# Mutating a minibinder against a bacterial MoaD/ThiS family protein

The target, a bacterial MoaD/ThiS family protein: MGQGVRITVRARIVGHIDGRSVHASGEVELKAGITIREFFKRADASMGLKKEKPFKRAFKQGVRPMVLLNGDRIELPEEGTHALTDGDEVTVILALVGG

The starting design, a 71-residue minibinder: SPAAGMFASFSKKDLLTVRDAFRETTQFNLDIVENGDGEDRERAERILAILRDYGNAVHVELRKAEAAEAA

A model of the two together, with the target as the first chain:
Amino acid sequence: MGQGVRITVRARIVGHIDGRSVHASGEVELKAGITIREFFKRADASMGLKKEKPFKRAFKQGVRPMVLLNGDRIELPEEGTHALTDGDEVTVILALVGG
Amino acid sequence: SPAAGMFASFSKKDLLTVRDAFRETTQFNLDIVENGDGEDRERAERILAILRDYGNAVHVELRKAEAAEAA
Repeated sequence: MGQGVRITVRARIVGHIDGRSVHASGEVELKAGITIREFFKRADASMGLKKEKPFKRAFKQGVRPMVLLNGDRIELPEEGTHALTDGDEVTVILALVGG
Repeated sequence: SPAAGMFASFSKKDLLTVRDAFRETTQFNLDIVENGDGEDRERAERILAILRDYGNAVHVELRKAEAAEAA
């Protein structure tokens, strides 16, 4: 079984929530095969952001974040089933409504 | 600027991607302001104010990255 295979995803989140700046980065260890949707559910805890929960809150308030995967823009939630691989870099920019 | 320094850790590749995305999103919302009304227009105007601030911050970081390459 693949339980012992883990990947590391580098994460960065910037922007504003409730008028406050959010600037955080870190590494998130995950099982291989994890989707970017599941990454958003786990990133807050892994990065020590359980109080603010900026990754969970990125999709609330009727606005969509801008999300880059390895420098390429992706559309969420539509591309949420994309599987992450070791060394992937996810950047989230808050408070934007997608065009 | 509320967005000052927000993009300081971004690579030049990421800055260019974000700049292009901000330009597209700006045009989308300008079309809404021009052709829409009510709540949709008001929301688009608020988004444009945010995009202006974020776009300026990205531009600052792009100028720094370009200067560093020229040195």

The target site combines strand residues, including R12, V14, M66, L68 and I93, with loops around H16, N70 to R73, and L94 onward. The binder meets it with an N-terminal loop and two helices. All structures and binding effects here are computed, and none has been tested by experiment.

## 1. P2K

P2, in the binder's N-terminal loop, only grazes target H16 and S21. Lysine is predicted to be tolerated, and the starting design remains the current lead. K2 just brushes H16, so this position probably contributes little.

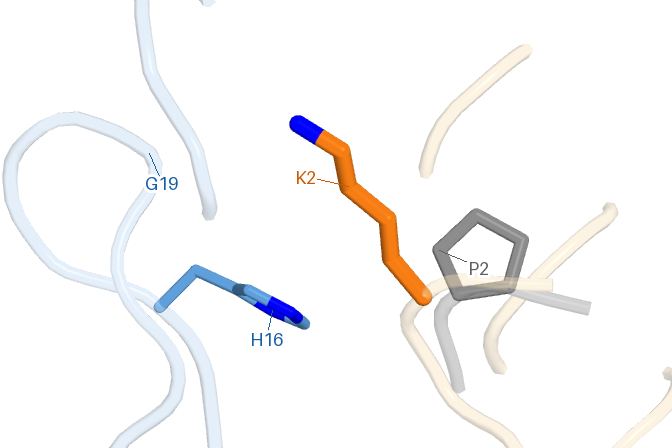
P2K near target H16 and G19, with the old side chain gray, the new one orange and target residues blue. Dashes in these pictures mark polar contacts in a single prediction; the text goes by what most predictions agree on, which may be fewer bonds.

## 2. M6Y + D14Y

Binder M6 rests against target V14 and G15, while D14, in helix 1, forms a salt bridge with target R12 and touches L68. The pair gives a large predicted loss. The variant cannot be placed reliably; removing the acid is a plausible cause, but either tyrosine could be responsible.

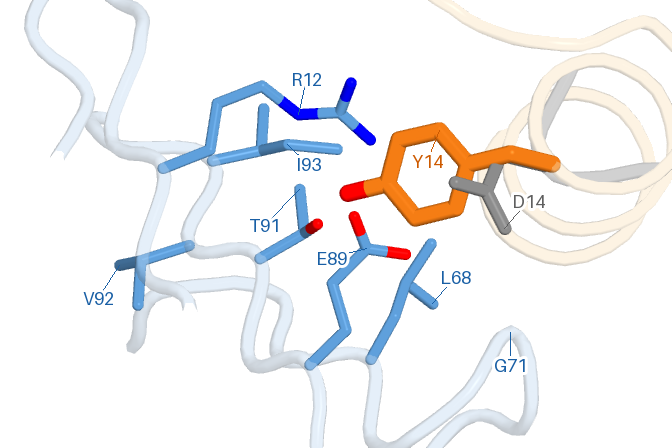
D14Y overlaid on the earlier pose, near target R12, L68 and E89.

## 3. T17H + I50W

T17, in helix 1, hydrogen-bonds to the backbone of target G71, and I50, in helix 2, skims target A95 and L96. Together the mutations are predicted to impair binding. The binding geometry becomes uncertain, so crowding by either larger side chain is only a guess.

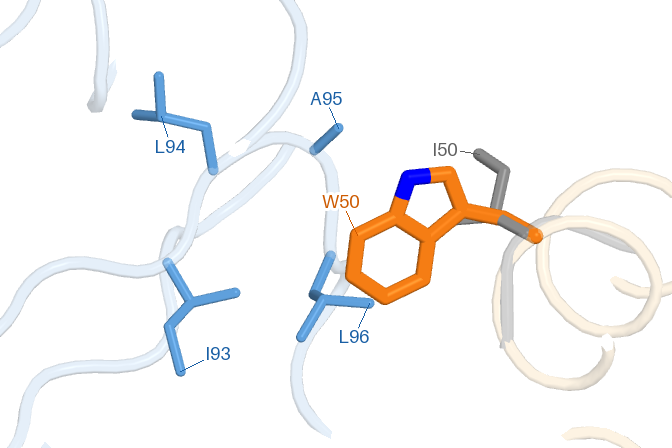
I50W overlaid on the earlier pose, beside target I93 to L96.

## 4. D14E

Binder D14 pairs with target R12 and touches L68, but also lies near the like-charged E89. Glutamate brings a large predicted gain, and this variant becomes the current lead. E14 has the same partners, and binder T17 now touches target R73. The extra methylene may let the salt bridge form more comfortably, though the contacts alone do not explain so large an effect.

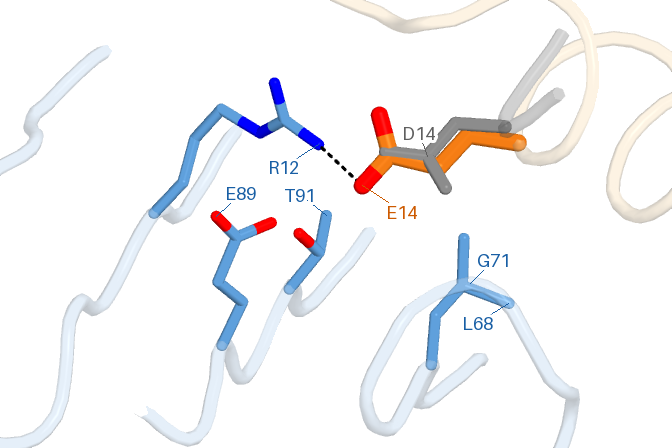
D14E among target R12, L68 and E89.

## 5. F7N

F7, in the binder's loop, lies against target I93. Asparagine is predicted to be severely damaging. No dependable bound arrangement emerges, probably because a small polar amide cannot replace a ring on this hydrophobic surface.

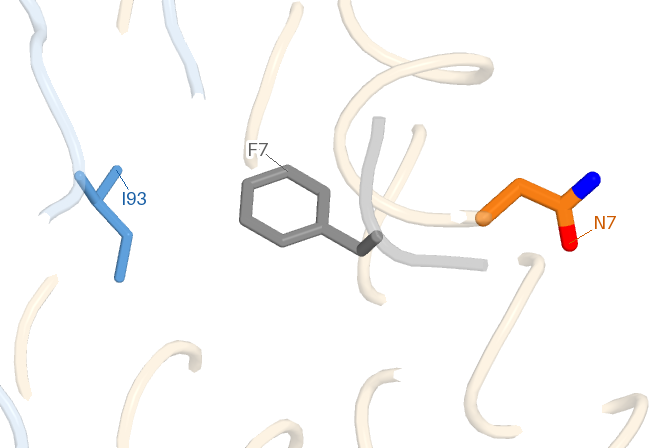
F7N overlaid on the earlier pose, beside target I93.

## 6. F10Y

Nearby, binder F10 sits among target R12, V14, T91 and I93. Adding a hydroxyl is computed to be strongly unfavorable. Y10 keeps R12 and T91 but loses V14 and I93, and binder K13 loses its hydrogen bond to target N70. The hydroxyl seems to fit this largely nonpolar spot poorly, displacing the ring.

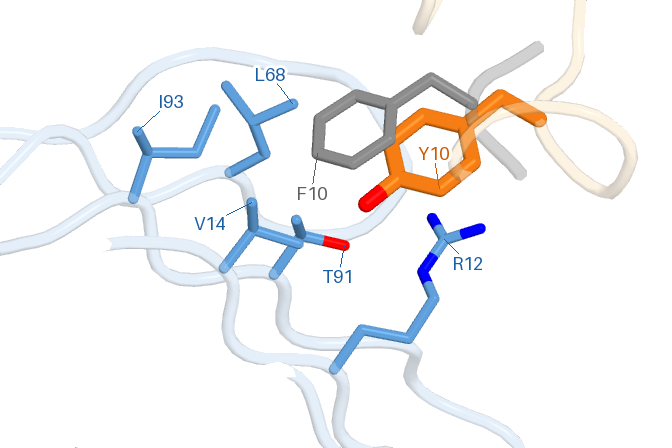
F10Y among target R12, V14, T91 and I93.

## 7. M6A + E14M

Binder M6 covers target V14 and G15, and E14 holds the salt bridge to R12. This variant is far less likely to bind, by the model. A6 touches target H23 instead, while M14 contacts L68, G71 and T91 but cannot pair with R12. Binder K13 and T17 also lose their hydrogen bonds to the target backbone. The missing charge is a likely culprit, although the two mutations are not separated.

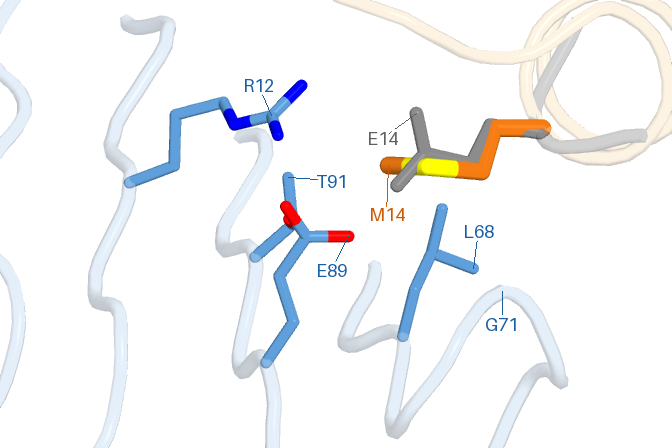
E14M near target R12, L68, G71 and T91.

## 8. K13L

In the current lead, K13 of helix 1 hydrogen-bonds to the backbone of target N70, touches G71 and forms a salt bridge with D72. Leucine produces a large predicted loss. It finds no lasting partner, and binder T17 loses its bond to G71, suggesting that the lysine's amino group anchors the helix to this polar loop.

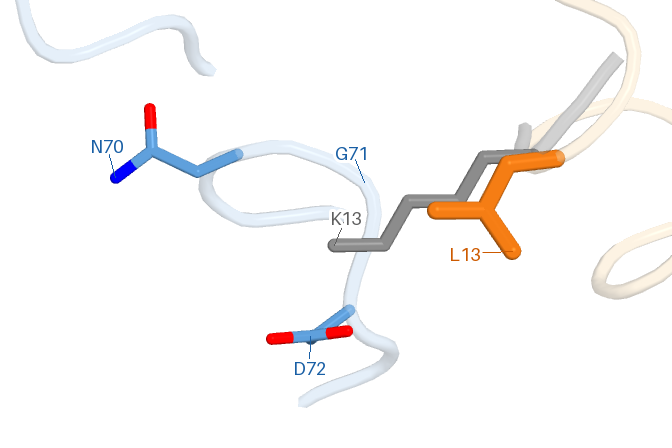
K13L beside target N70, G71 and D72.

## 9. A21W

A21, further along helix 1, nestles against target M66 and R73. Tryptophan is computed to be unfavorable. It reaches target P65, M66 and I93, but no longer R73, and binder K13 lets go of N70 and G71. The bulky ring probably shifts the helix, trading established contacts for new ones.

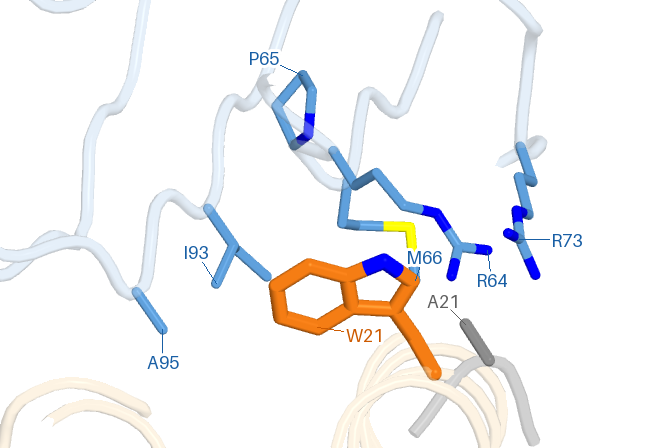
A21W near target P65, M66, R73 and I93.

## 10. E14K

This mutation reverses the binder charge that pairs with target R12 and lies near E89. It is predicted to impair binding severely, and the model settles on no clear placement. Repulsion from R12 presumably outweighs any attraction to E89.

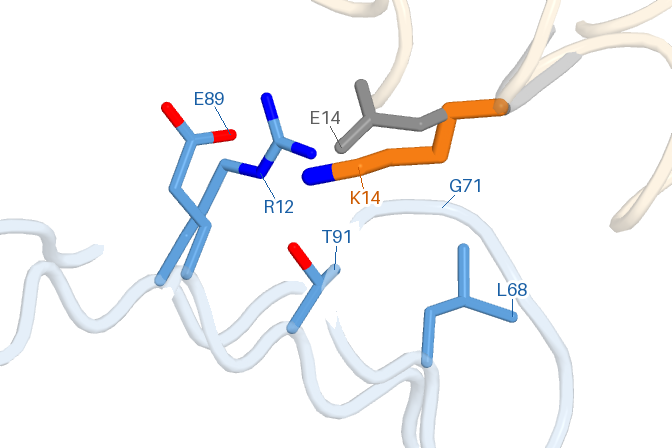
E14K overlaid on the earlier pose, near target R12 and E89.

## 11. F7S + S9Q

Binder F7 contacts target I93, while S9 hydrogen-bonds to target R12, including through the backbone. The combination is predicted to be highly damaging and leaves the docking uncertain. Given F7N, losing the ring could suffice, so the effect of Q9 is unknown.

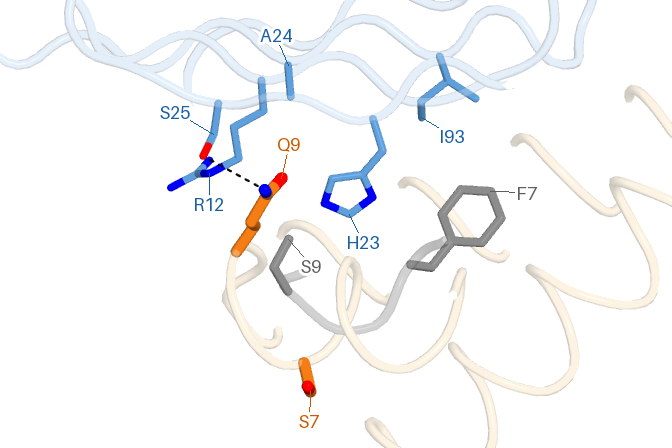
F7S + S9Q near target R12, H23 and I93.

## 12. K13Q

Binder K13 engages target N70, G71 and D72. Glutamine gives a predicted loss, though a milder one than leucine. Q13 hydrogen-bonds to D72, but the salt bridge, the N70 bond and binder T17's bond to G71 disappear. A neutral polar group appears to do only part of the lysine's job.

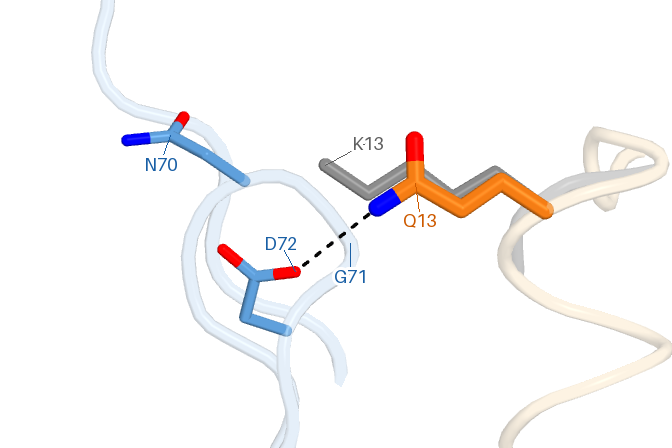
K13Q beside target N70, G71 and D72.

## 13. E14W

Binder E14 lies against target L68 as well as pairing with R12. With tryptophan here, binding is far less likely, by the model. The complex is poorly defined, consistent with a position that needs an acid more than added hydrophobic surface.

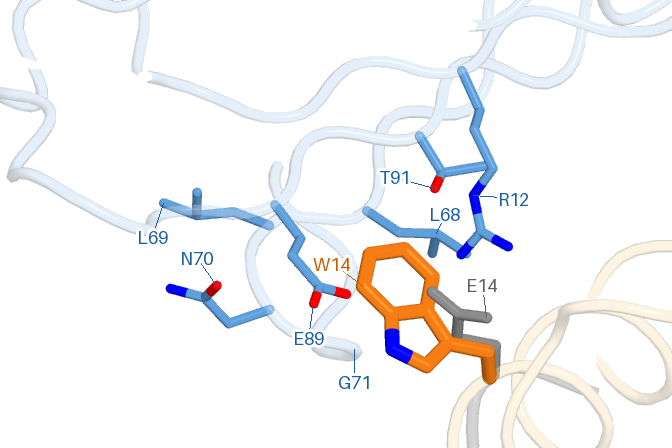
E14W near target R12, L68 and T91.

## 14. A21S + I50M

Binder A21 touches target M66 and R73, and I50 now lies against target V97. The pair is predicted to be advantageous, and both mutations enter the current lead. S21 stays small, keeps both neighbors and adds a hydrogen bond to R73, while the flexible M50 contacts A95. Either change could account for the gain.

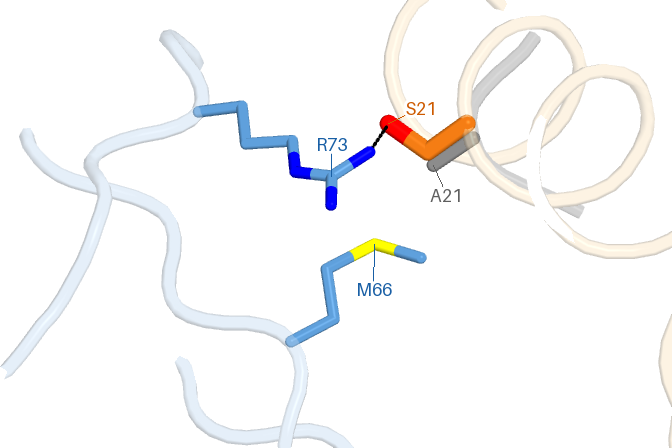
A21S beside target M66 and R73.

## 15. I47L + Y54F

In helix 2, I47 has no persistent target partner, whereas Y54 hydrogen-bonds to target H16 and to the backbones of H16 and L94, and touches I93. The result is a predicted loss. L47 reaches A95 and F54 contacts G15, H16, I93 and A95, but the tyrosine's hydrogen bonds are gone. That may be the cost, though L47 could contribute.

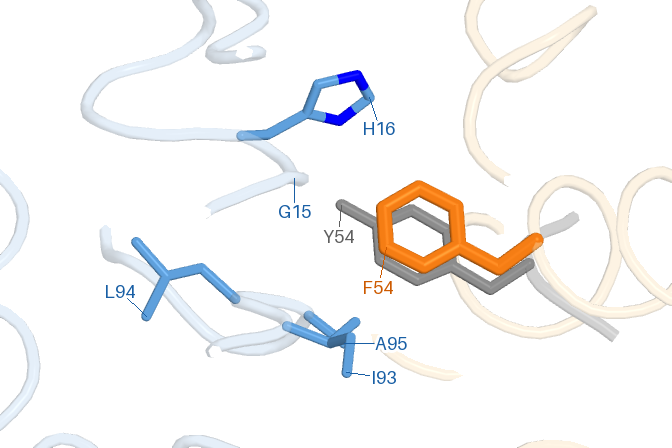
Y54F among target G15, H16, I93 and L94.

## 16. Y54R

Binder Y54 spans target H16, I93 and L94. Arginine is predicted to improve binding greatly and is carried into the current lead. R54 gives up H16 and I93, keeps a hydrogen bond to the L94 backbone and lies against L96. Binder R43 and I47 now touch target G98, and R46 hydrogen-bonds to its backbone. The long, flexible donor may help the target's C-terminal tail settle along helix 2.

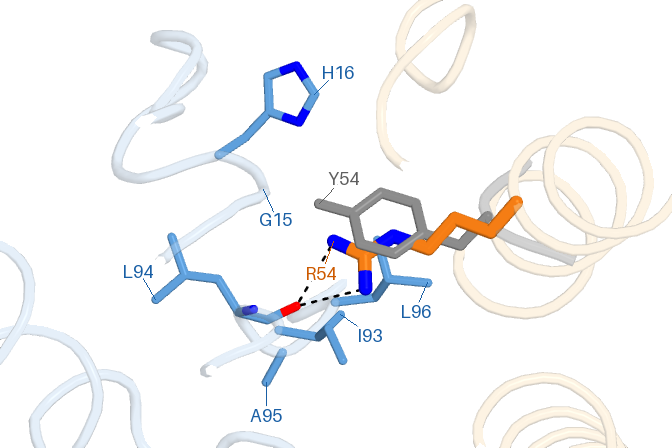
Y54R near target H16, L94 and L96.

## 17. M50I

Binder M50 now rests on target L96. Restoring the original isoleucine is computed to be unfavorable. I50 still touches L96, but binder R43, R46 and I47 all lose target G98. Unbranched methionine seems to accommodate the tail better, at least with R54 present.

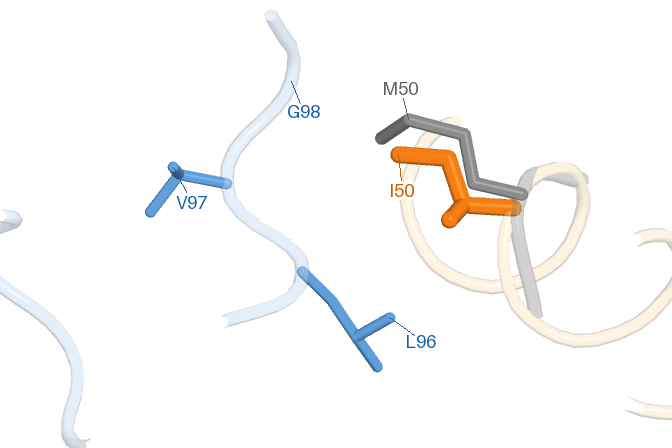
M50I beside target L96, V97 and G98.

## 18. F7L

Binder F7 still lies against target I93. Leucine keeps the hydrophobic character, yet the predicted loss is large. L7 makes no sustained contact, and helix 2 loses target G98, although binder E14 gains a hydrogen bond to T91. Hydrophobicity alone is apparently insufficient without the ring's size and shape.

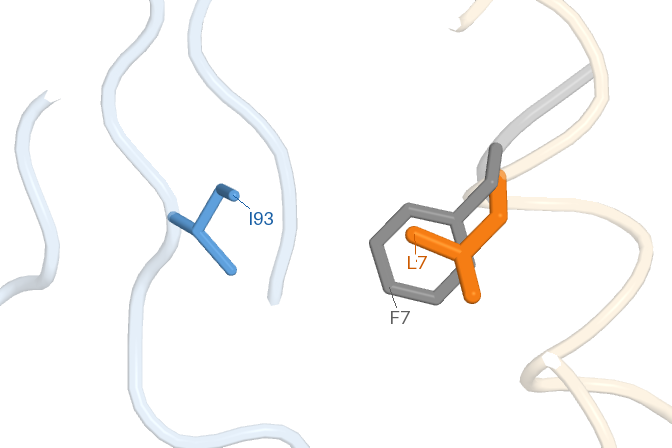
F7L beside target I93.

## What this target wants

The best design carries D14E + A21S + I50M + Y54R: SPAAGMFASFSKKELLTVRDSFRETTQFNLDIVENGDGEDRERAERILAMLRDRGNAVHVELRKAEAAEAA

Its modeled interface is confident, and it is predicted to bind far better than the starting design.

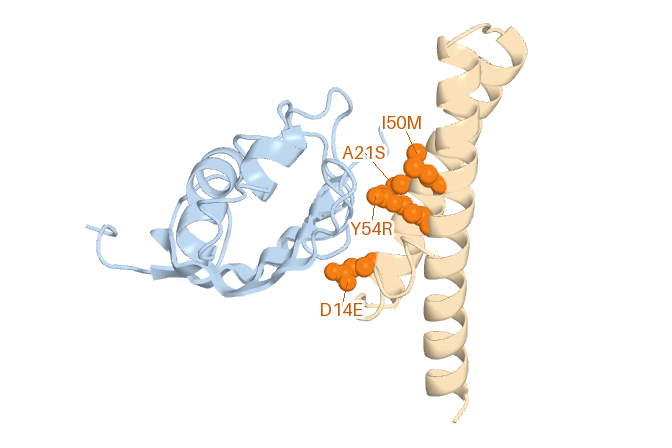
The final complex, with the target pale blue, the binder pale orange and the mutated side chains as orange spheres.

The predictions favor phenylalanine at binder positions 7 and 10, covering target I93 and, from position 10, V14. Helix 1 does best with glutamate at 14 for target R12 and lysine at 13 for the N70 to D72 loop, with T17 bonding to G71. Position 21 suits a small residue beside target M66 and R73, though serine's own benefit is not isolated. On helix 2, the model prefers methionine at 50 and arginine at 54, which together accompany a grip on the target's tail from L94 to G98.

The predictions argue against smaller side chains at 7, a hydroxyl on the ring at 10, neutralizing 13, removing or reversing the charge at 14, and bulk at 21. Even conservative mutations can have large computed effects here, and new nonpolar contacts do not appear to repay lost salt bridges and hydrogen bonds.